Designing a minibinder against the flagellar protein FliT

The starting design is a helical minibinder of 84 residues that lays its second and third helices against FliT, a flagellar protein from Simiduia. The structures described here are computed, and every change in binding is a model's prediction, not a measurement.

The target sequence, possibly just one domain of the protein: MSLVPHSQLRLVRIRKALEGALAAQEWDRLRQLDVDLMAALDQASDDPNRHPETLLSELAVIVDLYKDLVLSNELHRQTGGI

The starting binder: LKEIREAIRSARESVRSSGNSPGLRYAYRMVFKILVYLVKYSRDRSLRAVIKELLRRLREVVEAAGGGSEELLRLISLLEEEVD

On the binder's second helix, R29 and K33 form salt bridges with the target's D34 and D42, while M30, Y37 and Y41 rest on mostly nonpolar surface. The third helix runs along a target helix, setting L47, V50, I51, L54, R57, L58 and V61 against a stretch that includes the target's L56, L59, A60 and V63. Beyond them, binder E60 pairs with target K67. Each candidate is made from the best design so far, called the parent, and compared with it.

The first candidate, A64Y, is predicted to weaken binding. This third-helix alanine sits against the target's L71. Tyrosine reaches target V70 as well, but binder L54 and V61 each lose a contact, suggesting that the ring disturbs the way the helix lies. The starting design remains the parent.

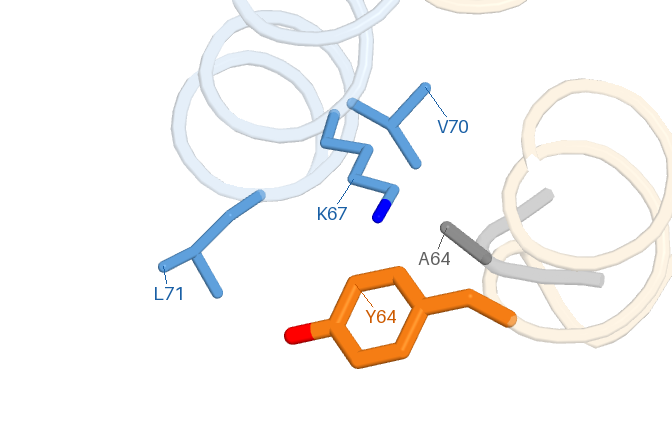
A64Y beside target K67, V70 and L71, with the old side chain in gray, the new one in orange and target residues in blue. Throughout, dashed lines are the polar contacts of just the one model drawn; a bond that most other predictions lack is treated as absent in the text.

With L38I, on the second helix, predicted affinity is higher. The leucine touches target L56, whereas the isoleucine has no lasting contact with FliT. Meanwhile, target L56 gains binder L47 as a neighbor and loses binder L54. Isoleucine branches closer to the backbone and may settle the helices differently, but the contacts do not explain the gain. L38I is carried forward.

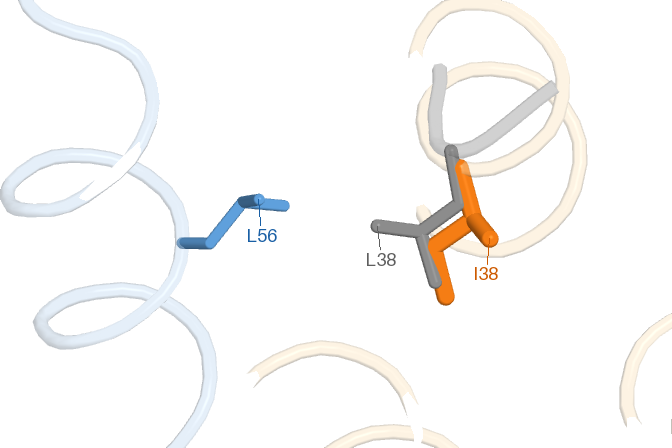
L38I and target L56.

L54F is predicted to weaken binding greatly. In the parent, this leucine lies midway along the third helix's binding face, against target L59 and A60. With phenylalanine, the model cannot place the binder reliably, so there are no new contacts to interpret. A rigid ring is probably too bulky for the space, and the leucine stays.

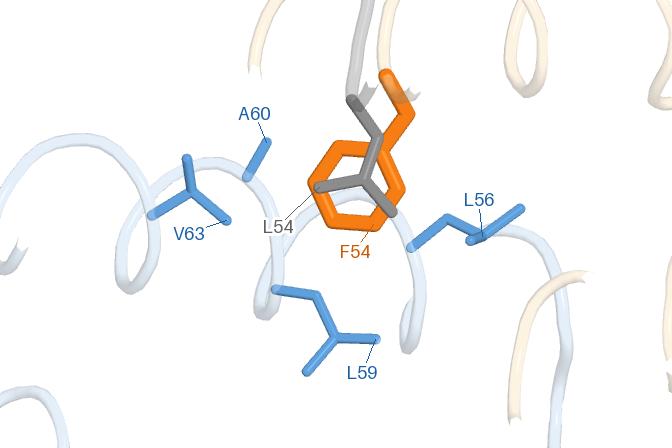
L54F with target L56, L59, A60 and V63.

A64E lowers predicted affinity. Where alanine sits snugly on target L71, glutamate only grazes V70 and L71, and binder V61 loses touch with target V63. A charge is a poor partner for these nonpolar residues. Since tyrosine also fares worse, the position seems to prefer a small side chain, and alanine is retained.

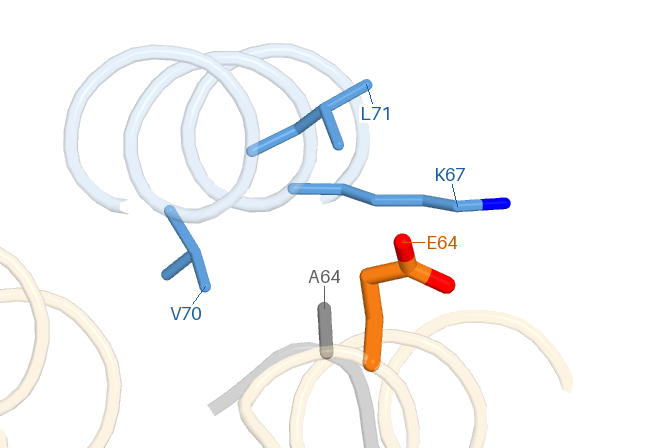
A64E near target K67, V70 and L71.

M30L leaves predicted binding about the same. The second-helix methionine touches target V63 and Y66, and leucine keeps both while adding M38 and I62. Either nonpolar side chain appears to suit this greasy patch, and touching more residues brings no clear benefit. The parent keeps its methionine.

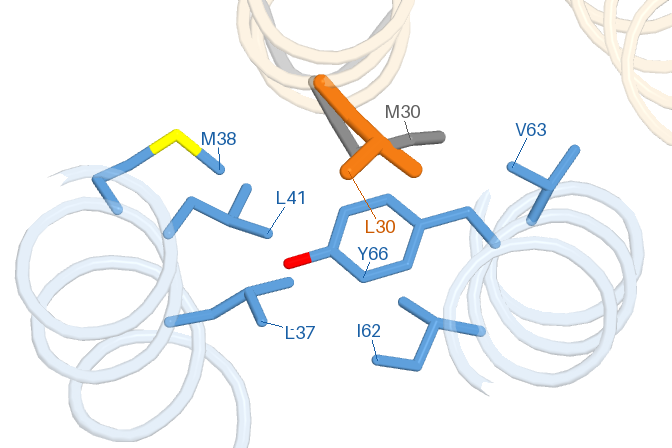
M30L among target L37, M38, L41, I62, V63 and Y66.

The substitution A65H is predicted to be damaging. Alanine here, far along the third helix, just brushes target V70, and histidine makes fuller contact with it. Pressing a polar ring against a valine may cost more than the contact returns, and histidine also favors helices less than alanine does. The substitution is dropped.

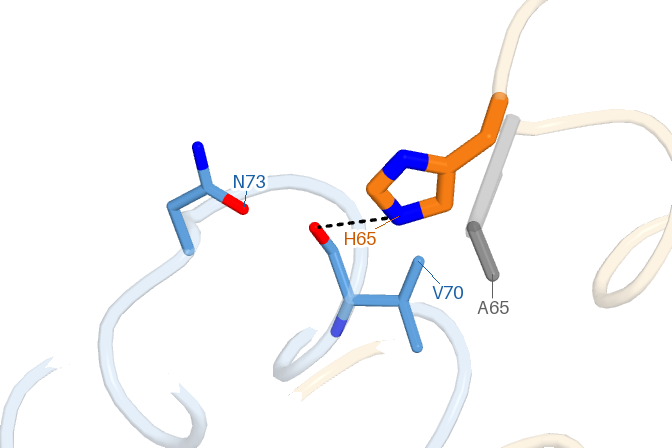
A65H beside target V70 and N73.

V61T is predicted to be tolerated, with no real change in binding. The binder's valine rests on target V63 and K67. Threonine, similar in shape, stays against K67 and trades packing on V63 for a hydrogen bond to its backbone. Elsewhere, binder M30 gains target L37, and binder K40 loses a hydrogen bond to the backbone of target S45. These exchanges seem to cancel out, and the parent stands.

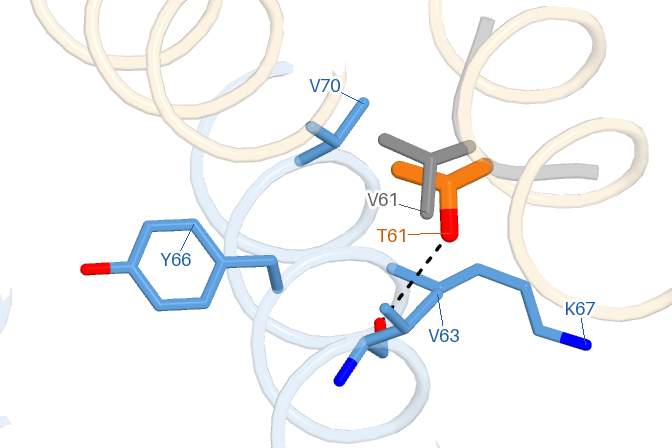
V61T with target V63, Y66, K67 and V70.

Predicted affinity is essentially unchanged by R45P. Neither side chain keeps up any contact with FliT. Proline usually disrupts helices, but this position is near the start of the third helix, where it is more easily accommodated. The substitution is not adopted.

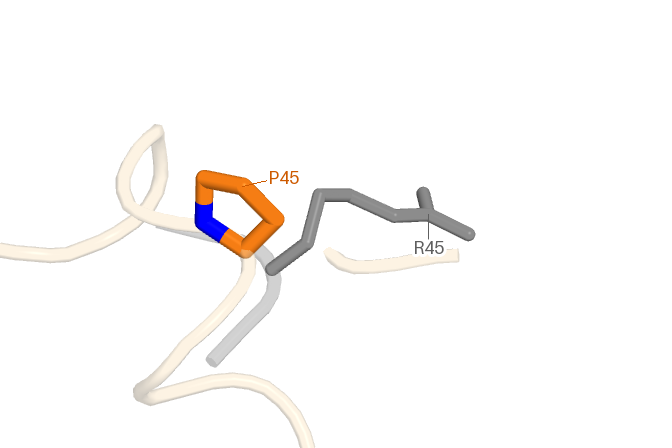
R45P, with no target residue near enough to be drawn.

The pair L24N/V61L is predicted to strengthen binding. On the second helix, L24 has no regular target partner, and asparagine only skims target E74. At binder position 61, leucine keeps the valine's contacts with target V63 and K67 and extends to Y66. Binder M30 also picks up target L37, L41 and I62. Fuller nonpolar packing is a plausible explanation, though neither substitution is tested alone and the credit cannot be divided. Both join the parent.

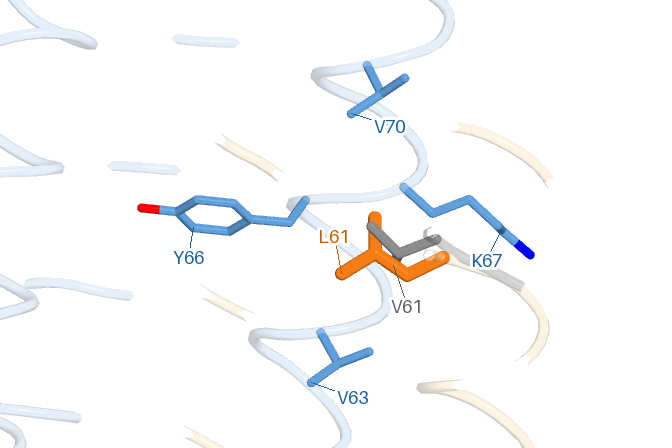
V61L, from L24N/V61L, with target V63, Y66, K67 and V70.

G23V raises predicted affinity. Lacking a side chain, the glycine near the start of the second helix hardly meets target V70 and N73. Valine nestles against both and reaches target I82 in a loop. It appears to fill a vacant space with a compact nonpolar group, and this candidate becomes the parent.

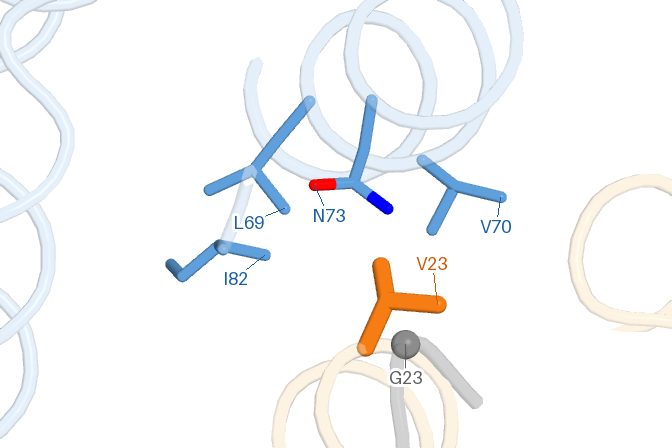
G23V among target L69, V70, N73 and I82.

For R57W, predicted affinity is much lower. The third-helix arginine lies along target A60 and V63 and donates a hydrogen bond to the backbone of A60. Tryptophan keeps the packing and adds target D64, but the hydrogen bond disappears. Even the removal of a close approach between like charges, binder E60 and target D64, does not compensate. The site probably needs arginine's flexible stem and polar tip, so arginine stays.

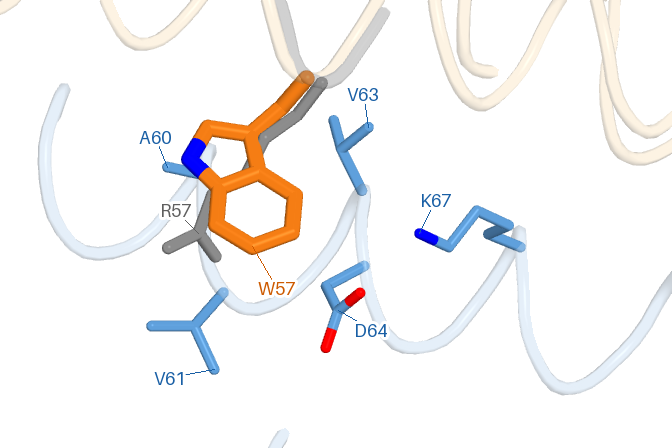
R57W with target A60, V61, V63, D64 and K67.

K33L/L54Y is predicted to be severely damaging. In the parent, K33 lies on target L41 and forms a salt bridge with D42, while L54 meets target L59 and A60. The candidate yields no trustworthy bound arrangement. Leucine cannot form that salt bridge, and tyrosine puts a ring where phenylalanine already fared badly. The ring could be enough to explain the result, leaving the cost of K33L unknown. Neither is kept.

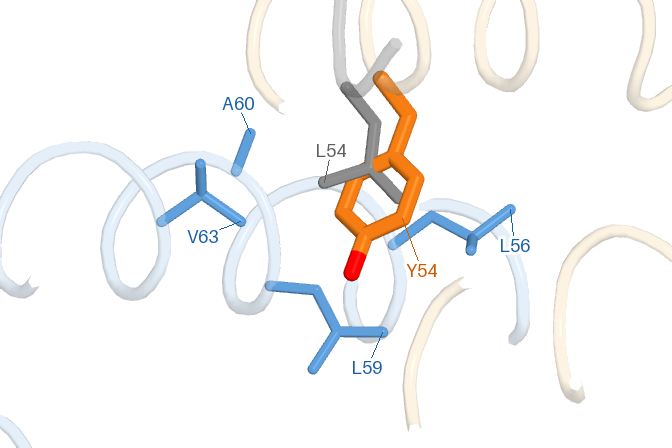
L54Y, from K33L/L54Y, with target L56, L59, A60 and V63.

I34V makes little difference to predicted binding. This second-helix isoleucine touches target L59 and V63, and valine, shorter by one carbon, reaches only V63. The contact with L59 seems dispensable in this setting. With nothing gained, the parent keeps isoleucine.

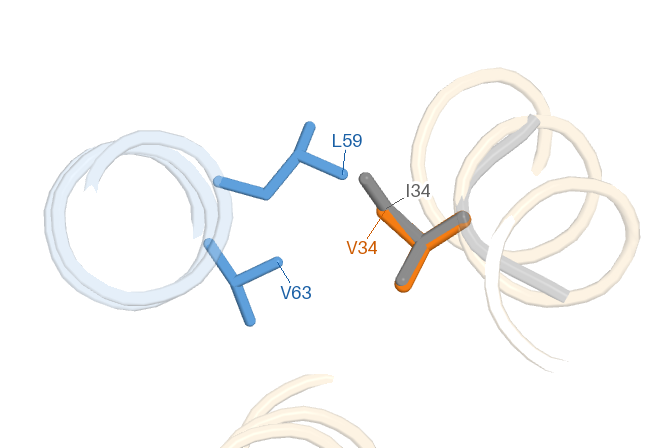
I34V beside target L59 and V63.

Together, E6R/L54V are predicted to be tolerated, with affinity about level. Position 6, on the first helix, stays clear of the target with either charge. Valine at 54 holds on to target A60 but gives up L59. Other contacts shuffle, with binder M30 and K33 gaining target M38 and binder V23 exchanging target I82 for L69. Position 54 apparently accepts a smaller side chain more readily than a ring, although E6R accompanies the change. The parent is unchanged.

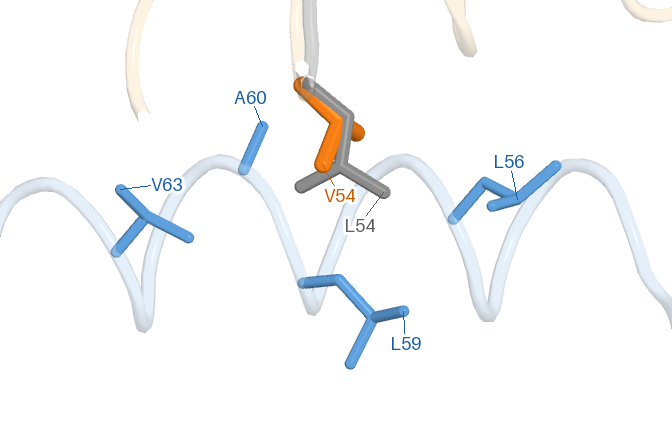
L54V, from E6R/L54V, with target L56, L59, A60 and V63.

V50A is predicted to weaken binding. The third-helix valine covers target L56 and S57, while alanine reaches only L56. Binder Y41 also loses its contact with target L56, though binder M30 gains target M38. Trimming the valine probably loosens the nonpolar cluster around L56, so the substitution is set aside.

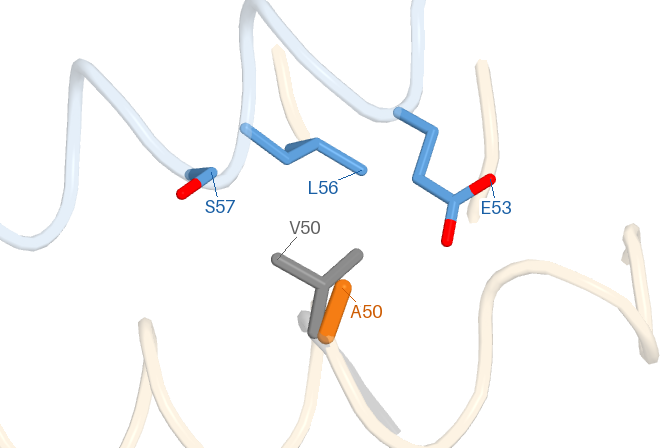
V50A near target E53, L56 and S57.

With V23L, predicted affinity falls. Valine fits among target V70, N73 and I82. Leucine keeps N73 but meets L69 in place of the other two, and binder Y26 loses target I82 as well. Glycine seems too small for this space and leucine too long or differently shaped, so valine stays.

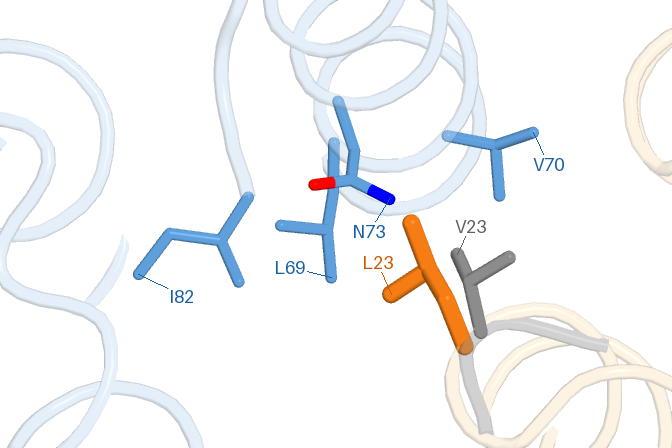
V23L among target L69, V70, N73 and I82.

The combination M30L/A65M is predicted to be damaging. Leucine at 30 keeps target I62 and Y66 but exchanges L37 and L41 for M38 and V63. Methionine at 65 presses on target V70, which alanine merely brushes. M30L was neutral earlier and A65H was unfavorable, so suspicion falls on the larger side chain at 65. However, M30 has different contacts in this parent, and either substitution could contribute. Both are discarded.

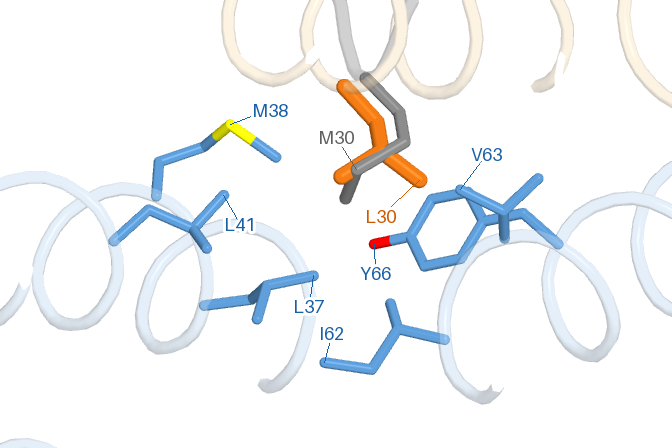
M30L, from M30L/A65M, with target L37, M38, L41, I62, V63 and Y66.

The best design overall carries G23V/L24N/L38I/V61L. Its predicted affinity is much higher than that of the starting design, and the model is confident about its interface.

The final sequence: LKEIREAIRSARESVRSSGNSPVNRYAYRMVFKILVYIVKYSRDRSLRAVIKELLRRLRELVEAAGGGSEELLRLISLLEEEVD

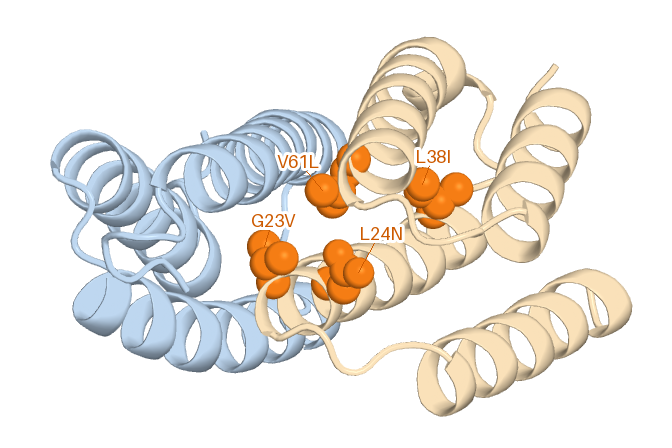
The final complex, with FliT in pale blue, the binder in pale orange and side chains that differ from the start as orange spheres.

Against FliT, the predictions favor two helices presenting nonpolar side chains of closely matched size. Binder position 23 does best with valine, nestled among target V70, N73 and I82. Position 50 prefers valine to alanine beside target L56, which binder Y41, L47 and I51 also surround. Positions 30, 34 and 54 suit medium-sized aliphatic residues or methionine, with some latitude, along the surface formed by target L59, A60, I62, V63 and Y66. Leucine at 61, next to target Y66, is favored in combination with N24. Isoleucine is preferred at 38, for reasons the contacts leave open.

Among the polar interactions, the predictions support keeping binder R57 and its hydrogen bond to the backbone of target A60. The best design also retains salt bridges from binder R29, K33 and E60 to target D34, D42 and K67, and hydrogen bonds from binder Y37, K40 and Y41, though none of these is tested individually.

The predictions argue most strongly against aromatic rings at binder positions 54 and 57, and they also disfavor enlarging the alanines at 64 and 65. Reaching more of this target is not enough to raise predicted affinity: added bulk seems to help only where there is room for it.